The target is a DUF3892 domain-containing protein from Aquabacterium sp.

Target sequence: MSSYLVTEVSWSTHKSRVERIKWAPIAAPINGTVFDGELQVADVNDALAALARGDDVYARRYVDDPQVTPTRLRRVVNKQGHEVLESAEPSHPLTDLPEF

Starting antibody Fv, with heavy (HC) and light (LC) chains each numbered sequentially: VH: QVQLQQSGGGLVQPGGSMKIFCAASGFSFSFNSADWVRQSPEKGLEWVAEIESNGLYGETYYAESVKGRFTITRDDSKSRMSLQMNSLRAEDTGIYYCSGKEDSLYYWGQGTTVTVSS VL: DIQLTQTPLSLPVSLGDQASISCRSSQSYSENGRKIKIHWYLQKPGQSPKLLIYKTSNRVSGVPDRFSGSGSGTDFTLKISSVEAEDLGVYFCSQNVYKITFGGGTKLEIK

Co-folded model of the target and the binder:
């Protein structure tokens, strides 16, 4: 089981869905944690695949407290049968992340 | 360095059909969404169609003015995006640009003129 | 849909003048809750639009620092601190937060 931290997202234009992410593996789910690898750009399906195999995927919280727990992400199946990446915490939506 | 090289275009009668192309180097249509945007004196710059990356299942979207008449497609093996335009009307006349987004930057092809006139 | 209104439509200047172009968005947020951000393009005759500023204030590499973008909410501005001949052409604002739209353009031209 691995954990990943997403720091930024890129949105599609028309449907406004997350299309790409910047992320890296992390040793612990702490917002200020040291990455276990380099930040890389990946398509959203890499995060969905990680979640499907039982890994944790988090979104960084931009607060001045490195001990805060980052926001847990989840995969959701939409009405068209497609998987989408979504925040598991409605108060901390993916729109809170910086865009690239 | 990203280059989007367009081809096709020209004169066509109302009701006719035409296909235009956008070939990419240094840019992946399978990894990045891409668009067609057209320009005319009457309407300025107007979005026409988008094809999303494979991560978003290659979904396609069209401006209402072209829906049902235009089809955007992509051939990843040729690094090429295409726009099939059917039932052309005079108001479809313009310069058509392909455009792709990567890392907050937009790249544009050189433009292809489509003229719909009798 | 998100409408962008540019003013002025034509901006006559002398070389060396400061120029200021406004782009006003009909909304400050898209339907999915993302803030509107404005991209600025310059189009010279016979050329495709070229991106100058992205996400409101970020200059594209190679764009001179006499260009600056600013704004928030619904009001956005492109400034050119000292106009040079190579800056003449038509400027467009654009948003791509939700369904790409463009402003109507501002022609920067010599008095």
């Amino acid at each position: 089981m691995s954990s990943y931290l997403v720091t930024e997202v890129s949105w599609s234009t028309h449907k406004s869905r997350v299309e790409r992410i910047k992320w890296a593996p992390i040793a612990a789910p702490i917002n200020g944690t040291v990455f276990d690898g380099e930040l890389q750009v990946a398509d959203v399906n890499d995060a969905l695949a990680a979640l499907a195999r039982g890994d944790d995927v988090y979104a960084r919280r931009y607060v001045d407290d490195p001990q805060v727990t980052p926001t847990r992400l989840r995969r959701v199946v939409n009405k068209q049968g497609h998987e989408v990446l979504e925040s598991a915490e409605p108060s901390h939506p993916l729109t809170d992340l910086p865009e690239f | 360095q990203v280059q989007l090289q367009q081809s096709g275009g020209g004169l066509v009668q109302p009701g006719g059909s035409m296909k235009i192309f956008c070939a990419a180097s240094g840019f992946s249509f399978s990894f990045n969404s891409a668009d067609w945007v057209r320009q005319s004196p009457e309407k300025g710059l107007e979005w026409v169609a988008e094809i999303e990356s494979n991560g978003l299942y290659g979904e396609t979207y069209y401006a209402e003015s072209v829906k049902g008449r235009f089809t955007i497609t992509r051939d990843d093996s040729k690094s090429r995006m295409s726009l099939q335009m059917n039932s052309l009307r005079a108001e479809d006349t313009g310069i058509y640009y392909c455009s792709g987004k990567e890392d907050s930057l937009y790249y544009w092809g050189q433009g292809t003129t489509v003229t719909v006139s009798s | 849909d998100i409408q962008l209104t540019q003013t002025p439509l034509s901006l006559p200047v002398s070389l060396g003048d400061q120029a200021s172009i406004s782009c006003r968005s009909s909304q400050s947020y898209s339907e999915n809750g993302r803030k509107i951000k404005i991209h600025w393009y310059l189009q010279k005759p016979g050329q495709s639009p070229k991106l100058l500023i992205y996400k409101t204030s970020n200059r594209v590499s190679g764009v001179p620092d006499r260009f600056s973008g600013s704004g928030s909410g619904t009001d956005f501005t492109l400034k050119i601190s000292s106009v040079e001949a190579e800056d003449l052409g038509v400027y467009f604002c654009s948003q791509n937060v939700y369904k790409i739209t463009f402003g109507g353009g501002t022609k920067l031209e010599i008095k």

All structures here are predicted, and each effect comes from comparing modelled interfaces rather than from measurement.

The first mutant is HC Y57F with LC G33S. HC Tyr57 packs against target His82 and hydrogen-bonds to the target's Glu83 backbone, while LC Gly33 makes no steady contact. The pair likely makes the binder neither tighter nor looser than the starting design, which remains the incumbent. HC Phe57 keeps the packing and gives up the hydrogen bond, and LC Ser33 finds no partner, so the hydroxyl seems dispensable.

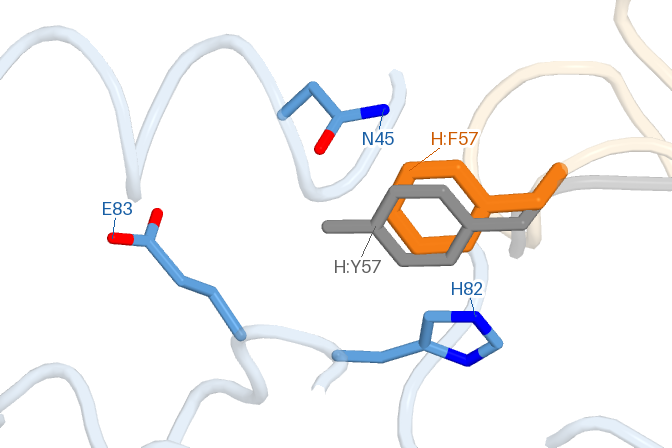
HC Y57F beside target His82 and Glu83, with the old side chain gray, the new one orange and target residues blue. Only one of the repeated predictions is pictured each time, with dashes for its possible hydrogen bonds; the discussion ignores those that don't recur across predictions.

Next comes HC E50K/D103Y. In CDR-H2, Glu50 lies against target His14, and in CDR-H3, Asp103 forms a salt bridge with target Arg20. Together the changes leave predicted affinity about where it was, and the incumbent stays. HC Lys50 adds a hydrogen bond to target Thr13, and HC Tyr103 packs on target Arg20, Val41 and Phe100. These gains may offset the lost salt bridges, from HC position 103 and from HC Glu52 to target Arg17.

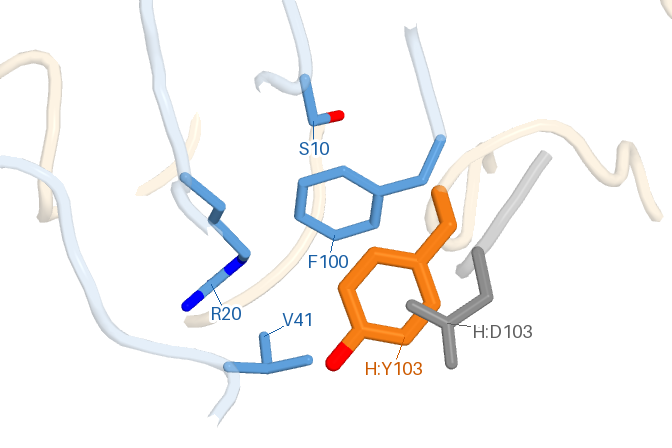
HC D103Y with target Arg20, Val41 and Phe100.

HC D103G with LC R34G removes two charged side chains. HC Asp103 pairs with target Arg20, while LC Arg34, in CDR-L1, packs on target Trp11 and Thr95 and pairs with its Glu99. Edited this way, the binder is expected to bind far less strongly than the incumbent. No reliable pose emerges. Losing two salt bridges with no packing in return is a plausible cause, though the blame cannot be divided.

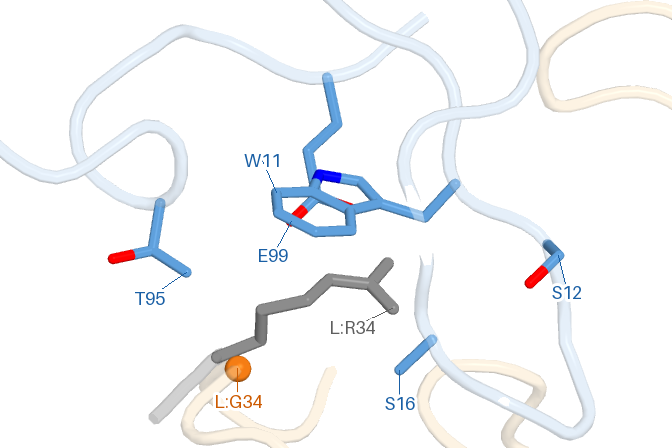
LC R34G laid onto the earlier design's pose, near target Trp11, Thr95 and Glu99.

HC L56F with LC R34Y puts aromatic rings in place of Leu56, which rests on target Ser12, Arg17 and Glu19, and of Arg34, with its reach to target Trp11 and Glu99. Built from the incumbent, this variant is predicted to be much the weaker binder. Again the model cannot place it confidently. Tyrosine cannot supply arginine's charge, which may explain the result, although the phenylalanine could also fit poorly.

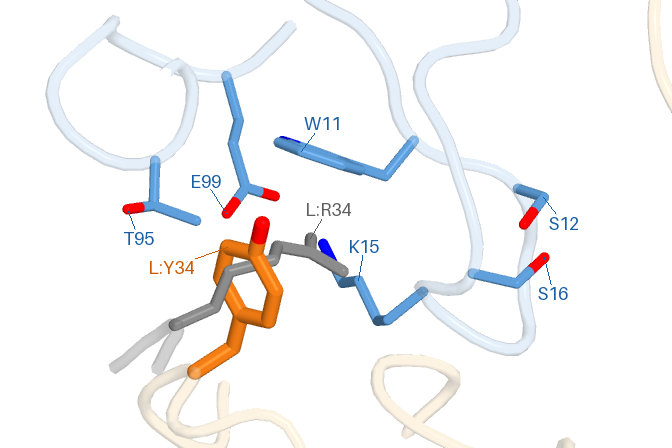
LC R34Y with target Trp11, Thr95 and Glu99.

HC L56Q/S104G changes the same leucine along with Ser104, which hydrogen-bonds to the backbone of target Phe100. The mutant looks like a worse binder than the incumbent in the model. HC Gln56 gains hydrogen bonds to target Arg17 and Val18, but HC Gly104 only grazes target Phe100. HC Ser53 also loses its hydrogen bonds to target Glu19, and HC Glu52 its salt bridge, so the losses apparently outweigh the gains.

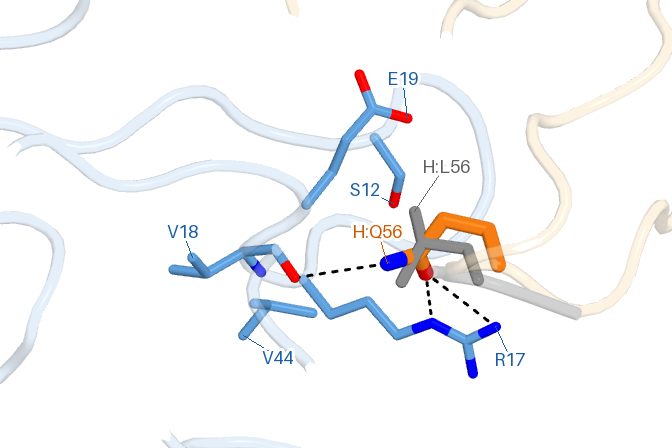
HC L56Q with target Ser12, Arg17, Val18 and Glu19.

LC Y98Q/K99G falls in CDR-L3. Tyr98 only brushes the target's Thr13 to Ser16 loop, while Lys99 packs on target His14 and makes a backbone-to-backbone hydrogen bond with target Thr13. The short version is likely better binding, and this becomes the incumbent. LC Gly99 keeps the backbone bond, and LC Gln98 hardly touches the target. Several contacts disappear, so the contacts do not explain the gain. Perhaps smaller residues let the loop settle more comfortably.

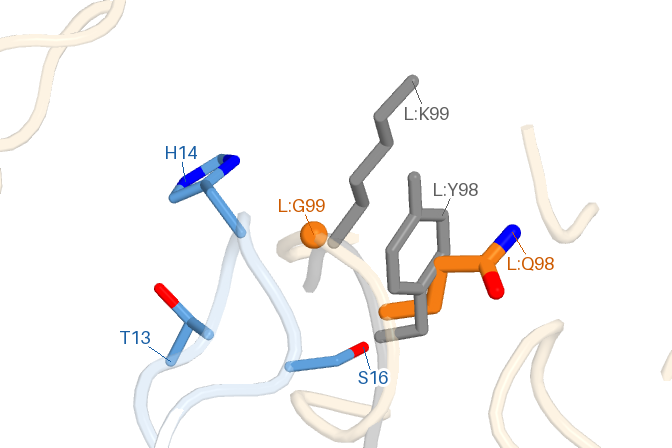
LC Y98Q/K99G with target Thr13, His14 and Ser16.

HC F31S comes with LC N32F. In CDR-H1, Phe31 covers target Arg20, Val41, Ala42 and Asp43, and in CDR-L1, Asn32 lies against target Ser16. The pair likely makes a tighter binder than the incumbent and is carried forward. HC Ser31 gives up nearly all that packing, while LC Phe32 spreads over target Lys15 and Ser16. HC Asp103 takes over a hydrogen bond to target Ser10 from HC Lys101, and LC Asn96 now packs on target Thr13. The Fv may sit better against this loop, though neither change can be credited alone.

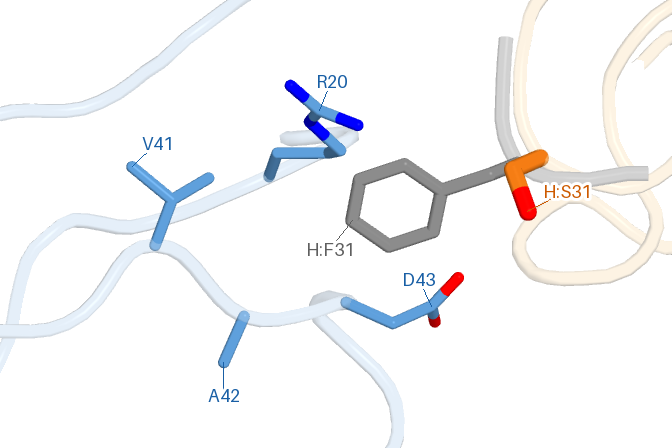
HC F31S with target Arg20, Val41, Ala42 and Asp43.

In LC K37H/N58D, the old Lys37 forms a salt bridge with target Glu99, and Asn58, in CDR-L2, has no lasting contact. The changes increase predicted affinity, giving a new incumbent. LC His37 hydrogen-bonds to target Glu99, while LC Asp58 stays out of contact. With LC Arg34 already pairing with that glutamate, a second positive charge may be unnecessary, but the contacts give no clear reason for an improvement.

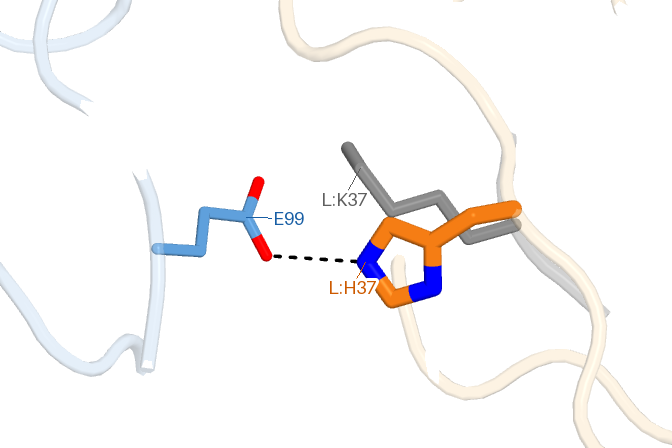
LC K37H with target Glu99.

HC N32D/Y106W alters two marginal residues: Asn32 skims target Glu19 and Arg20, and Tyr106 skims target Thr13. With these changes the binder is expected to bind less strongly than the incumbent. HC Trp106 adds little, and HC Asp32 brings a negative charge close to target Glu19. Although nearby HC serines gain hydrogen bonds, HC Lys101 loses the contacts it has by now with target Trp11, Thr13 and Glu19. Repulsion probably disturbs this arrangement.

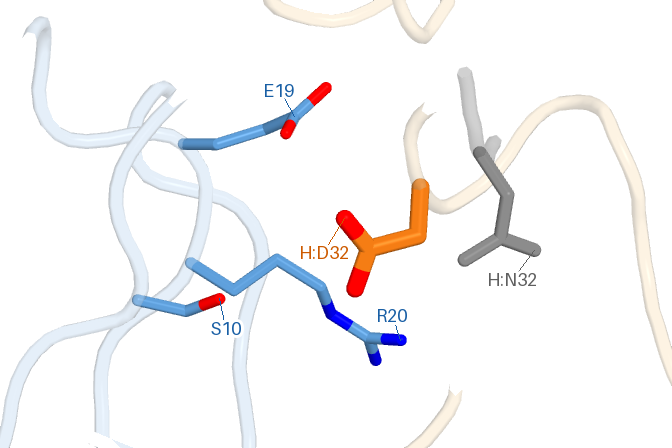
HC N32D with target Ser10, Glu19 and Arg20.

The next mutant is HC K101A with LC G99Q. HC Lys101 hydrogen-bonds to the target's Trp11 backbone, packs on its Thr13 and forms a salt bridge with its Glu19, and LC Gly99 holds the backbone bond to target Thr13. Against the incumbent, this is predicted to be by far the weaker binder. HC Ala101 reaches nothing consistently, LC Gln99 loses the backbone bond, and HC Asp103 lets go of target Ser10. Releasing so much around one stretch of the target likely accounts for the drop.

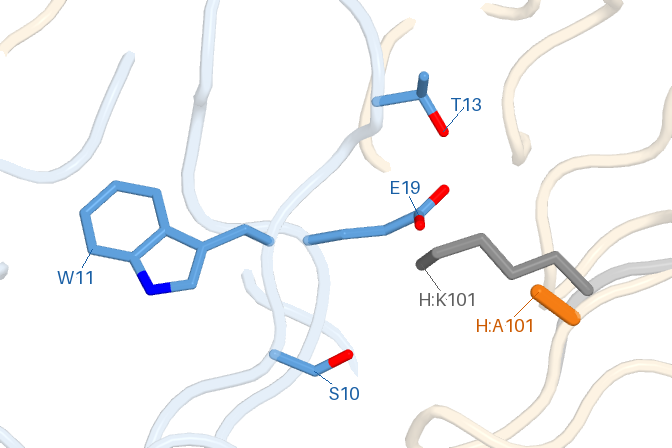
HC K101A with target Trp11, Thr13 and Glu19.

HC S53E with LC S30D introduces two acids. HC Ser53 hydrogen-bonds to target Glu19, and LC Ser30 just reaches target Ser16. The modelled variant looks like a worse binder than the incumbent. LC Asp30 hydrogen-bonds to target Ser16, but LC Arg34 loses its own bond there. HC Glu53, meanwhile, sits close to target Glu19 and Asp43, and trading a hydrogen bond for like-charge repulsion is the likely cost.

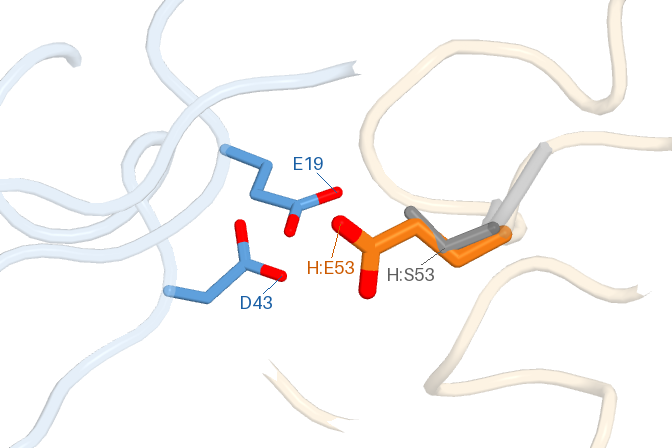
HC S53E with target Glu19 and Asp43.

LC H37K/N96D restores lysine in place of His37, which hydrogen-bonds to target Glu99, and replaces Asn96, which packs on target Thr13. In short, binding is likely worse than the incumbent's. LC Lys37 regains its salt bridge and LC Asp96 keeps the packing, but HC Lys101 loses target Thr13 and Glu19. The new acid may be drawing that lysine away, or histidine may simply suit LC position 37 better.

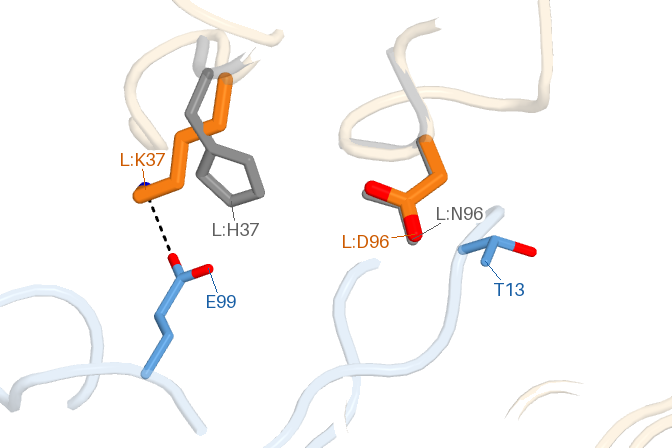
LC H37K/N96D with target Thr13 and Glu99.

HC E102D/D103E swaps the lengths of two neighboring acids. Glu102 makes only glancing contact with target Arg20, whereas Asp103 pairs with it, hydrogen-bonds to target Ser10 and packs on target Phe100. The swap likely makes the binder looser than the incumbent. HC Asp102 takes over the salt bridge, and two CDR-H2 glutamates pair with target Arg17, but HC Glu103 keeps only the Phe100 packing. Placement seems to matter more here than total charge.

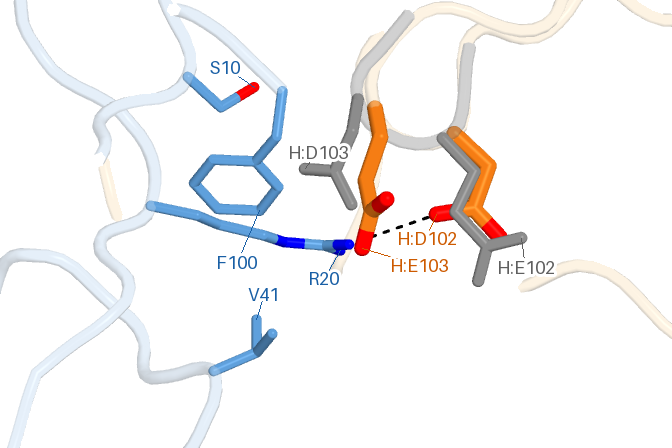
HC E102D/D103E with target Ser10, Arg20 and Phe100.

HC G55S with LC G99P replaces two glycines that bind through their backbones, to target Asn45 and Thr13 respectively. The changes decrease predicted affinity relative to the incumbent. HC Ser55 bonds to target Asp43 instead, and LC Pro99 packs on target His14 but loses the bond to Thr13, as might be expected of a residue with no backbone NH. HC Lys101 also loses its salt bridge, suggesting that the effect spreads.

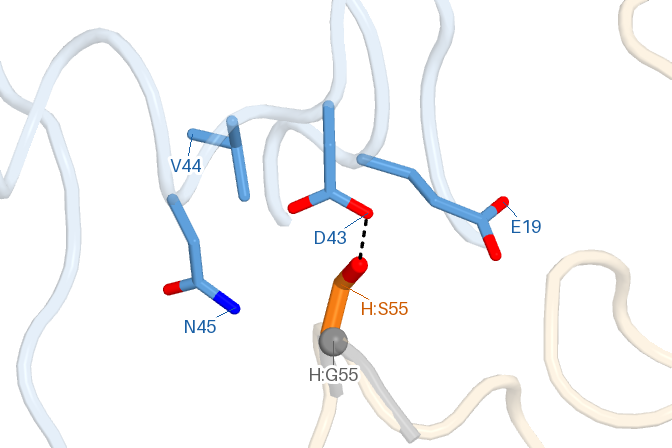
HC G55S with target Asp43 and Asn45.

HC S104N is paired with LC R34K. HC Ser104 bonds to the target's Phe100 backbone, and LC Arg34 spans target Trp11, Ser16, Thr95 and Glu99. So changed, the binder is expected to bind much less strongly than the incumbent. HC Asn104 packs without the hydrogen bond, and LC Lys34 retains only target Trp11. Charge alone seems insufficient at LC position 34, probably because arginine's broad guanidinium group can serve several partners at once.

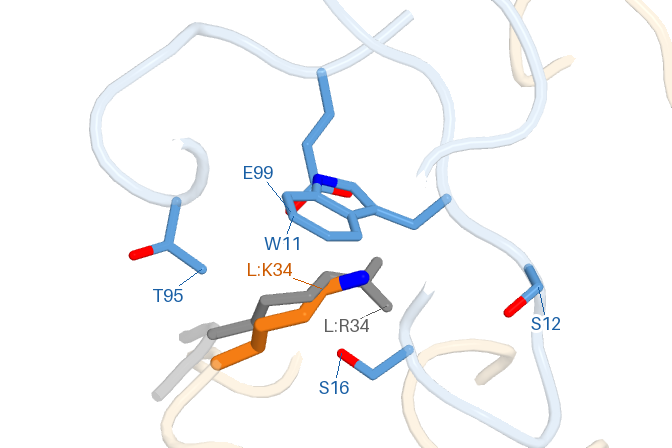
LC R34K with target Trp11, Ser16, Thr95 and Glu99.

The best design carries HC F31S and LC N32F/K37H/N58D/Y98Q/K99G. It has a confidently modelled interface and is predicted to bind far better than the start.

Final sequence: VH: QVQLQQSGGGLVQPGGSMKIFCAASGFSFSSNSADWVRQSPEKGLEWVAEIESNGLYGETYYAESVKGRFTITRDDSKSRMSLQMNSLRAEDTGIYYCSGKEDSLYYWGQGTTVTVSS VL: DIQLTQTPLSLPVSLGDQASISCRSSQSYSEFGRKIHIHWYLQKPGQSPKLLIYKTSDRVSGVPDRFSGSGSGTDFTLKISSVEAEDLGVYFCSQNVQGITFGGGTKLEIK

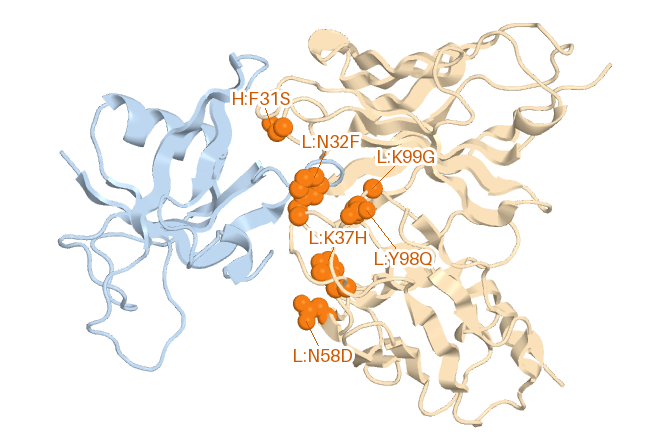
The final complex, with the target pale blue, the binder pale orange and changed side chains as orange spheres.

For this target, the predictions favor a binder that grips the stretch from its Ser10 to Arg20 together with its C-terminal Glu99 and Phe100. Every mutant came with two changes, so each preference is an inference. The clearest is arginine at LC 34, against target Trp11 and Glu99, since all three mutants replacing it fared far worse. In CDR-H3, the models favor Lys101 for target Glu19, a short acid at 103 for target Ser10 and Arg20 (tyrosine was tolerated in one pairing), and Ser104 for the target's Phe100 backbone.

Around the target loop, they favor glycine at LC 99 bonding to Thr13 and an aromatic at LC 32 over Lys15 and Ser16, with HC Trp47, Glu50 and Tyr61 surrounding His14. Histidine at LC 37 suits target Glu99, glycine at HC 55 suits target Asn45, and HC 31 can be small. The things to avoid are acids at HC 32 or 53 facing target Glu19, changes that sacrifice the backbone hydrogen bonds, and anything that pulls HC Lys101 from its partners.